Interviewer: What chemical problem does this site on cellulose synthase from Sphaerotilaceae pose?

Designer: It mixes greasy leucines and alanines with acidic side chains and exposed backbone. A binder has to cover the nonpolar patches without burying polar groups unpartnered. Every effect on binding here is a computational judgment of a predicted structure, and neither structures nor outcomes are measured.

Interviewer: The target sequence is: MKRPTSDHDYHQQHQCSRQWRPFLLCLGQELAERLGPDGARALMRRLGGAMSRERPLPALELLPDLEAAMNTLWSDMDWGWVELQDTGDALRIVHHCAPLDAAFGVSARAWSGALLEGAYEQWLKAAGAGERLRVRQMPGSSNSPDTTLVFVLTS

The starting minibinder, of 63 residues, is: GSREMQIFLGIPRVRSRIHTARQQLAETRAAGPSAANRVRVAELLREIAEGQEELAELKRMAQ

The two are predicted to dock like this:
């Protein structure tokens, strides 16, 4: 049994199950080839929305409680954790340690983050966000050397 | 869209403001009676009431 030699090694080994990783990598490549990046992004948004519809949040009153409820669900899935930040004009959503690179490969960064766009958009819409508000990944966050992704809820 | 965002973020902001004021009210009452504490309690009760009114208005605007 291999033991991780550092926190970084441990994190790498637990981001995606070895049972599923080769399948998901190939699936991601097929999605990009068959649909192009825009089509893959649209599919990911729908899938993220569906995942959040299947795991709804309770009715919550405070932003830290919403964040904690999201983190209970992410922890149950081993999908990292989120930080919600009210910037005055927008809500920033910082997702740490997402398993997307481990599952779909770093080449899929152009479209794989859309899964979290859809997931957060569904949860926030259910929490009262208007229909004109969208969750979008911030430019440049897909170039991060770690697995942190940044999104904003805005119009 | 900016209006929708201000309503959506406004609700939890006002709720947080009410929550903080209620915590401070409990702390002020626990510190014991004094003229300064009585003034502070009155101030905090006004802040809570104003926050509750603002929250009701934001909820009306959201529907």
């Amino acid at each position: 049994m291999k033991r991780p030699t550092s926190d970084h090694d441990y994190h790498q080994q637990h981001q995606c199950s070895r049972q599923w990783r080769p399948f998901l990598l190939c699936l991601g490549q097929e999605l990009a080839e068959r649909l192009g990046p825009d089509g893959a992004r649209a599919l990911m948004r729908r899938l993220g929305g569906a995942m959040s519809r299947e795991r709804p949040l309770p009715a919550l009153e405070l932003l830290p409680d919403l964040e904690a409820a999201m983190n209970t669900l992410w922890s149950d899935m081993d999908w990292g954790w989120v930080e919600l930040q009210d910037t005055g004009d927008a809500l920033r959503i910082v997702h740490h340690c997402a398993p997307l690179d481990a599952a779909f490969g770093v080449s899929a960064r152009a479209w794989s983050g859309a899964l979290l766009e859809g997931a957060y958009e569904q949860w926030l819409k259910a929490a009262g966000a208007g229909e004109r508000l969208r969750v979008r990944q911030m430019p440049g966050s897909s170039n991060s050397p770690d697995t942190t992704l940044v999104f904003v809820l805005t119009s | 869209g900016s209006r929708e965002m201000q309503i959506f973020l406004g609700i939890p902001r006002v709720r947080s403001r009410i929550h903080t004021a209620r915590q401070q009210l409990a702390e002020t009452r626990a510190a014991g009676p004094s003229a300064a504490n009585r003034v502070r309690v009155a101030e905090l009760l006004r802040e809570i009431a104003e926050g509750q009114e603002e929250l009701a208005e934001l909820k009306r605007m959201a529907q």

How do they meet?

Designer: Through the binder's first helix. Its Met5, Phe8 and Leu9 cover nonpolar surface, and its Arg13 forms a salt bridge with target Asp86. Its Glu4, Arg15 and His19 add contacts on either side.

Interviewer: What does the replacement R13W do?

Designer: It ranks lower than the start. Binder Arg13 pairs with target Asp86 and hydrogen-bonds to the backbone of Gly88. Tryptophan has no charge to offer, which may be why the model finds no reliable placement.

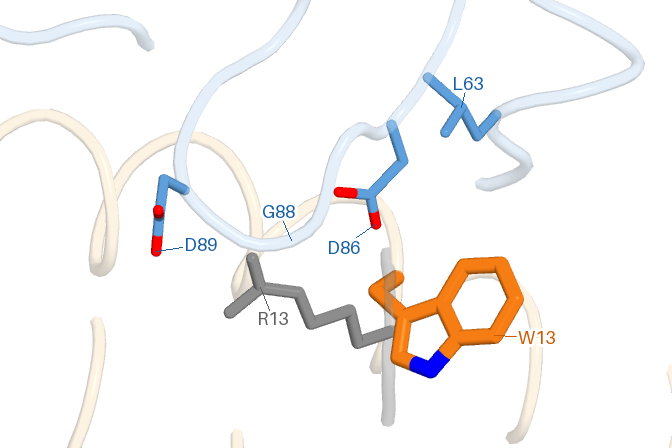
R13W near target Asp86, Gly88 and Asp89, with the old side chain gray, the new one orange and target residues blue. The close-ups each come from a single predicted structure, whose polar contacts are dashed; some don't hold up in repeat predictions, and the text doesn't count them.

Interviewer: And R13H?

Designer: It also underperforms in silico, with an uncertain binding mode. Histidine is shorter and mostly neutral, so this design plausibly misses the salt bridge.

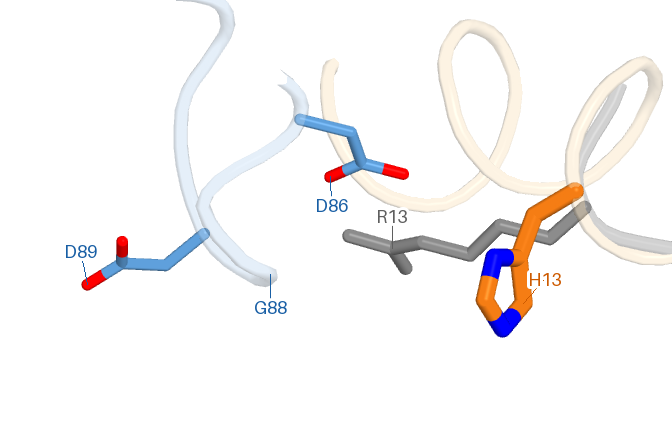
R13H beside target Asp86, Gly88 and Asp89.

Interviewer: What about F8Y, R13Q and R15S together?

Designer: They are predicted to impair binding. The step adds a hydroxyl to a ring lying against target Leu124 and Leu153, and removes the arginines facing Asp86 and Glu61. No dependable structure emerges, and the blame cannot be divided.

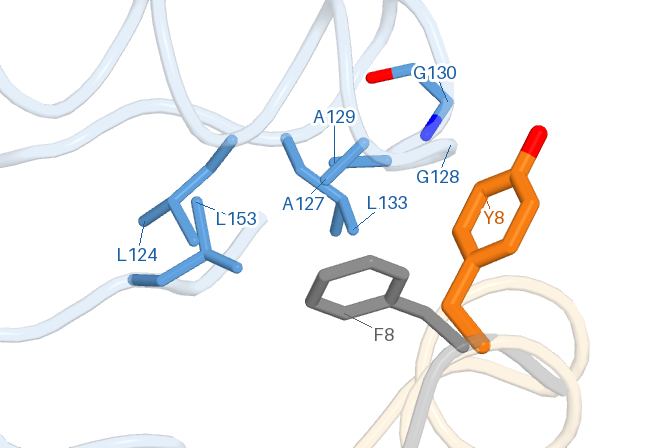
F8Y, laid onto the earlier design's pose, near target Leu124, Ala129 and Leu153.

Interviewer: How do Q6E, L9V and P12T fare?

Designer: The trio ranks lower, with no settled placement. In the starting binder, Gln6 has no steady partner, Pro12 only grazes the target, and Leu9 rests on target Ala90 and Leu91. Shortening that leucine is one possible cause.

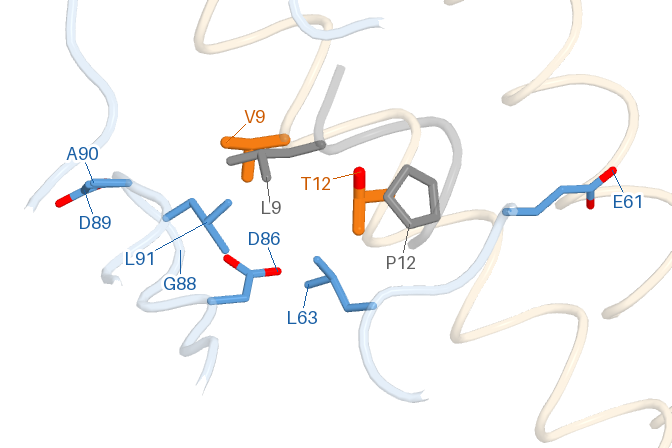
L9V and P12T with target Glu61, Leu63, Ala90 and Leu91.

Interviewer: And L9V alone?

Designer: It is predicted to destabilize the complex by itself. The model cannot place it confidently, perhaps because valine reaches less far toward target Ala90 and Leu91 and suits a helix less well.

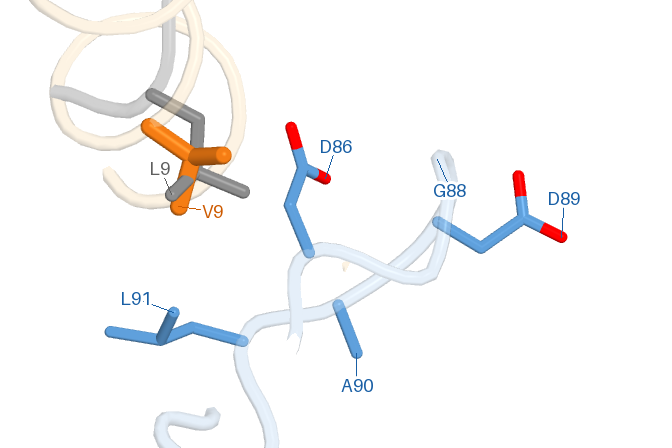
L9V near target Asp86, Ala90 and Leu91.

Interviewer: What happens with R15M?

Designer: The ranking holds about level. Methionine lies against target Glu61 as arginine does, suggesting that this contact needs no charge. Elsewhere, binder Lys59 gains a salt bridge to Glu61, while binder His19 loses target Leu62. The start remains the working design.

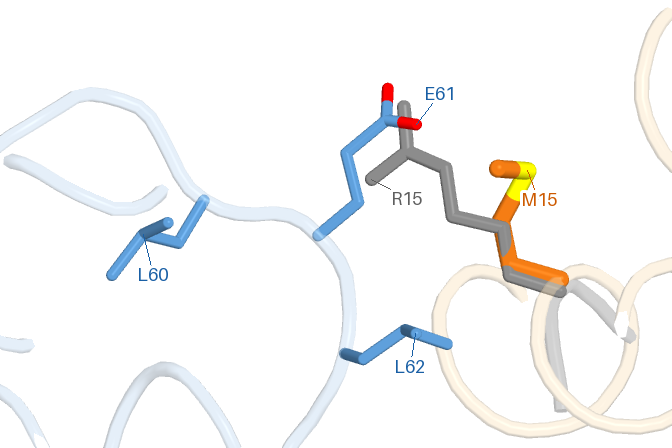
R15M beside target Leu60, Glu61 and Leu62.

Interviewer: What about P12Y?

Designer: It outperforms the start in silico by a wide margin. Where proline only skims target Glu61, Leu62 and Leu63, tyrosine settles against them. The broad ring probably buries surface that was left open, and removing proline may also steady the helix. This becomes the working design.

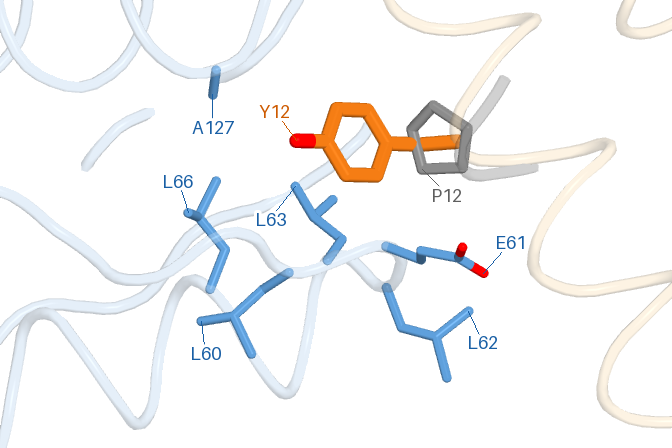
P12Y with target Glu61, Leu62 and Leu63.

Interviewer: And tyrosine at another position, L9Y?

Designer: That ranks far lower. In the working design, binder Leu9 fits against target Asp86, Ala90 and Leu91. The variant has no trustworthy placement, so crowding by the ring is only an inference.

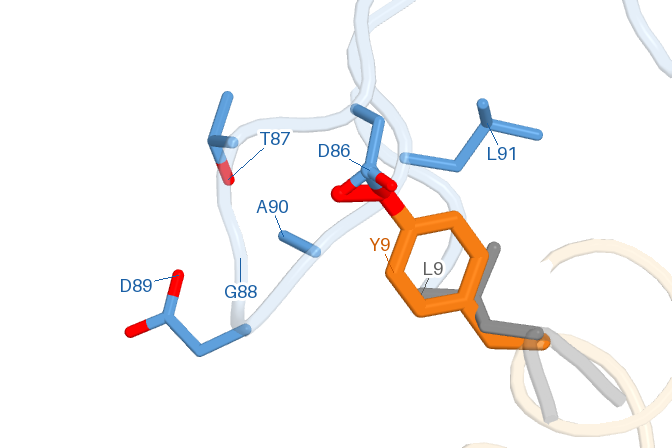
L9Y near target Asp86, Ala90 and Leu91.

Interviewer: How does the step with M5Y, L9M and S16V go?

Designer: It is predicted to impair binding severely. Binder Tyr5 hydrogen-bonds to target Asp86 and the backbone of Ala90 and Leu91, but gives up methionine's contacts with Leu133 and Leu153. Binder Met9 leaves target Ala90 and Leu91 for Leu63, keeping Asp86. Binder Val16, like serine, hardly reaches target Leu62. The new hydrogen bonds may not repay the lost packing, though no replacement is isolated.

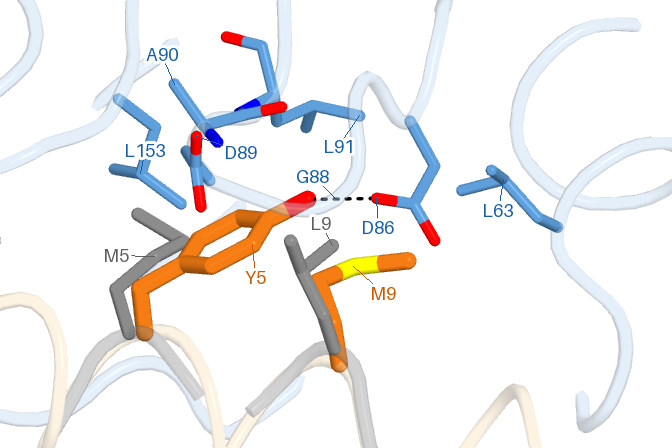
M5Y and L9M among target Leu63, Asp86, Ala90, Leu91 and Leu153.

Interviewer: What does G1F do?

Designer: Predicted binding is essentially unchanged. Phenylalanine touches target Asp89, where glycine has no steady contact, but a ring on a loose terminus probably gains little from an acid. Glycine stays.

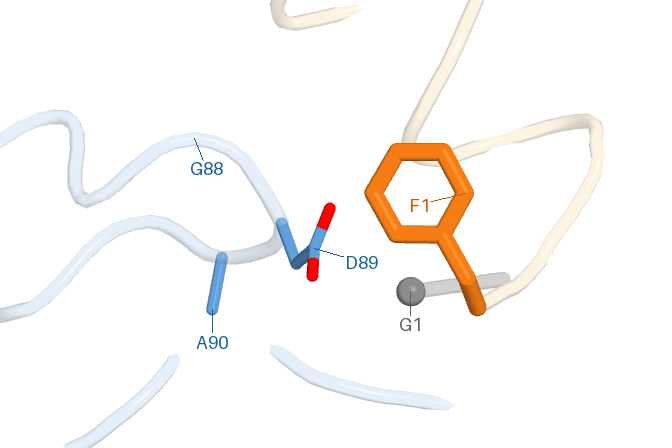
G1F beside target Gly88, Asp89 and Ala90.

Interviewer: And F8L?

Designer: It ranks about the same. Leucine keeps target Ala129 but loses Gly128 and Leu153, while binder Leu9 trades target Leu91 for Asp89. An aromatic ring appears optional here, though the working design keeps it.

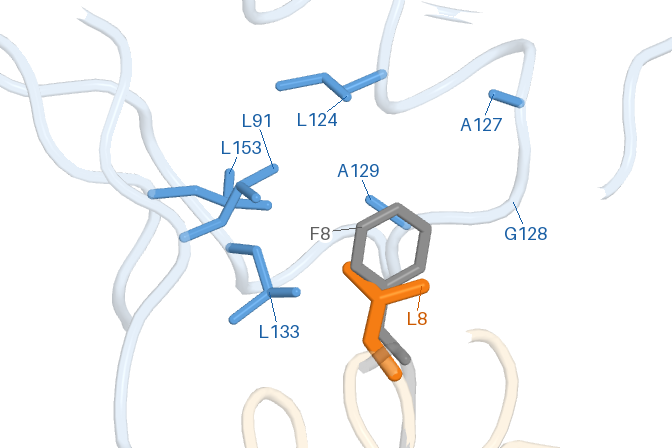
F8L with target Gly128, Ala129 and Leu153.

Interviewer: What about F8V?

Designer: It underperforms in silico. Valine touches target Leu133 in place of Gly128, Ala129 and Leu153. Since leucine is tolerated, valine may simply be too small to fill the space.

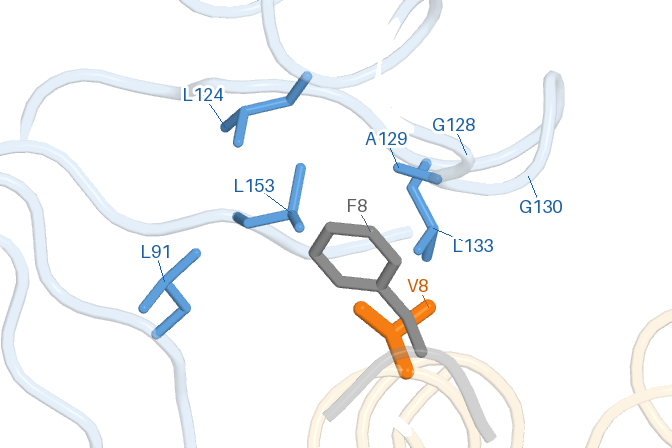
F8V near target Ala129, Leu133 and Leu153.

Interviewer: How does E4Q fare?

Designer: There is no appreciable change in rank, and it is not carried forward. Glutamine preserves the contacts with target Gly130, Arg132 and Leu133, including the hydrogen bond to Arg132's backbone. The negative charge seems dispensable.

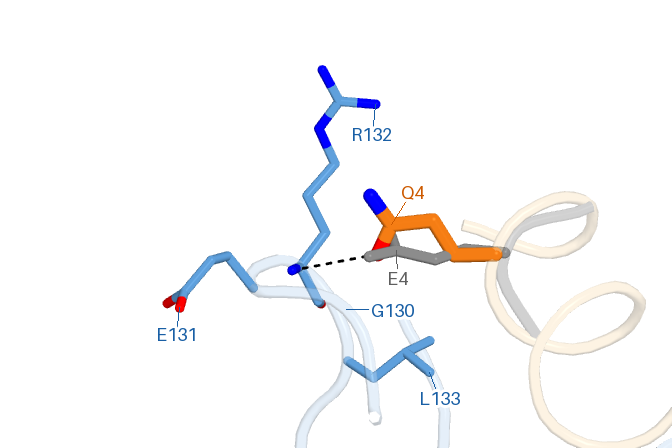
E4Q beside target Gly130, Arg132 and Leu133.

Interviewer: And L9Q?

Designer: It is predicted to destabilize the complex. Glutamine hydrogen-bonds to target Asp86 and the backbone of Ala90, but loses Leu91, which binder Met5 now touches. A polar group must shed water to make those bonds, so they may be worth less than leucine's nonpolar fit.

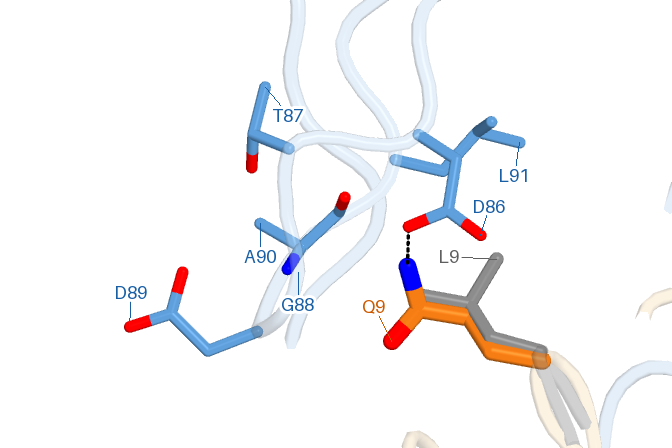
L9Q with target Asp86, Ala90 and Leu91.

Interviewer: What does S16I do?

Designer: It ranks lower. Isoleucine makes real contact with target Leu62, which serine only brushes, so the contacts do not explain the loss.

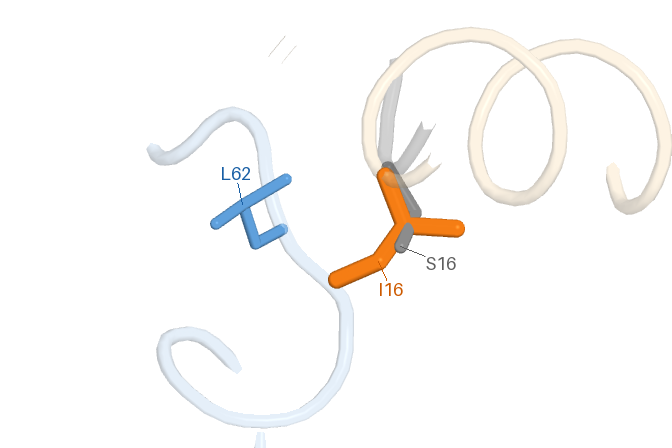
S16I beside target Leu62.

Interviewer: What about R13H again, now with binder Tyr12 present?

Designer: This time it ranks about level. Histidine hydrogen-bonds to target Asp86 and lies against Gly88, while binder Leu9 shifts from target Asp86 and Leu91 to Asp89. Tyr12 may anchor the helix well enough to make the salt bridge less important. Arginine stays.

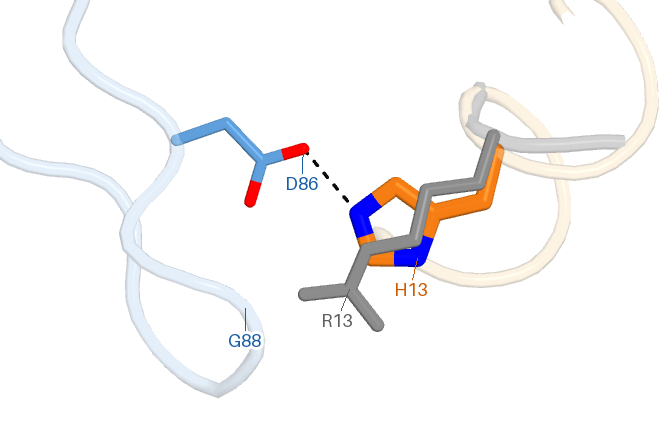
R13H with target Asp86 and Gly88.

Interviewer: And M5I?

Designer: It is predicted to improve binding and enters the working design. Isoleucine keeps target Leu133 and Leu153 but loses Ala90. That alone does not explain a gain, although a stiffer side chain may give up less freedom on binding.

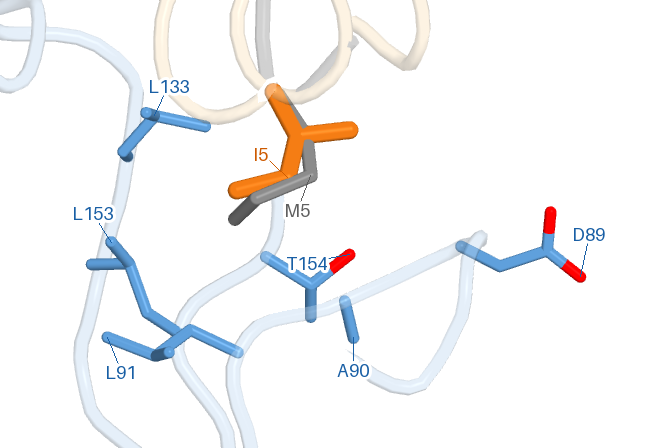
M5I near target Ala90, Leu133 and Leu153.

Interviewer: What do E4A, R15H and A26E do together?

Designer: They outperform the working design in silico, and all are kept. Binder Ala4 retains target Leu133 but loses the salt bridge that Glu4 makes with Arg132 in that design. Binder His15 still meets target Glu61, and binder Glu26, like the alanine before it, has no steady partner. Binder Ile5 gains target Asp89, and binder Phe8 regains target Leu124. The helix may sit better, but no single replacement can take the credit.

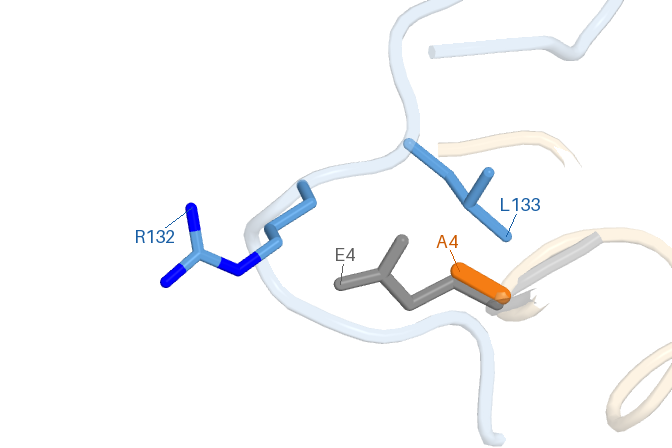
E4A beside target Arg132 and Leu133.

Interviewer: And A4S, L9E and H19I?

Designer: That step ranks far lower and yields no credible placement. It alters the binder residues touching target Leu133, Leu91 and Leu62. Putting glutamate near target Asp86 could cause repulsion, but the effects cannot be separated.

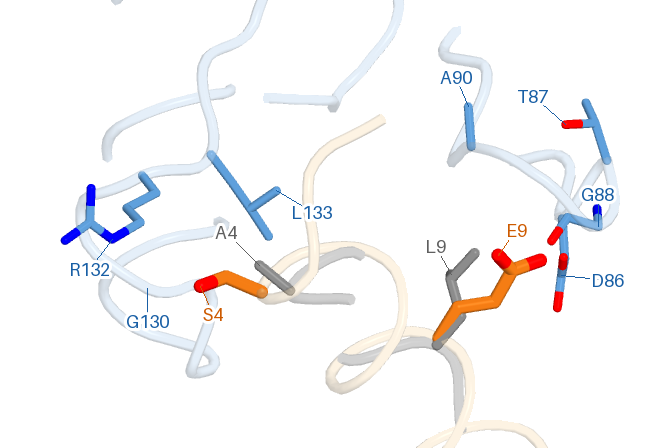
A4S and L9E, laid onto the earlier design's pose, near target Asp86, Ala90 and Leu133.

Interviewer: Which design comes out best overall?

Designer: The one carrying E4A, M5I, P12Y, R15H and A26E. It ranks far higher than the start, with a confidently predicted interface.

Its sequence is: GSRAIQIFLGIYRVHSRIHTARQQLEETRAAGPSAANRVRVAELLREIAEGQEELAELKRMAQ

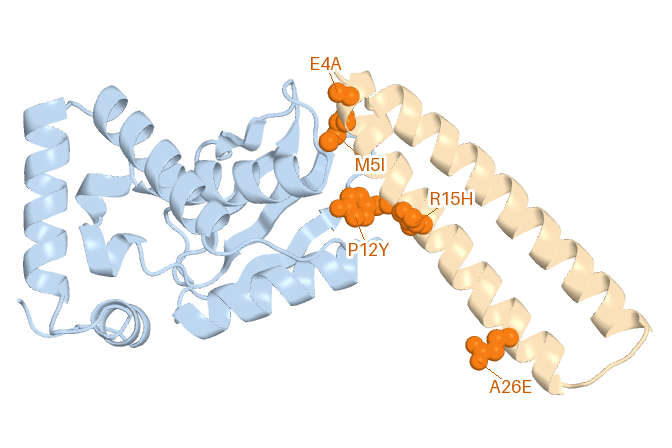
The whole final complex, with the target pale blue, the binder pale orange and side chains that differ from the start as orange spheres.

Interviewer: So what does this target want from a binder?

Designer: The predictions favor a helix with closely fitted, largely nonpolar side chains at binder positions 5, 8, 9 and 12. Tyr12, covering target Glu61, Leu62 and Leu63, gives the largest gain from a single replacement. Ile5 suits target Leu133 and Leu153, and position 8 takes phenylalanine or leucine near target Ala129. Position 9, against target Ala90 and Leu91, is the least forgiving, with leucine preferred over everything tried.

Beside that core, they favor binder Arg13 facing target Asp86, with histidine tolerated once Tyr12 is present. Binder positions 4 and 15 need no charge. The predictions argue against proline at 12, valine at 8, isoleucine at 16, and shorter, bulkier or polar residues at 9, even when those add hydrogen bonds.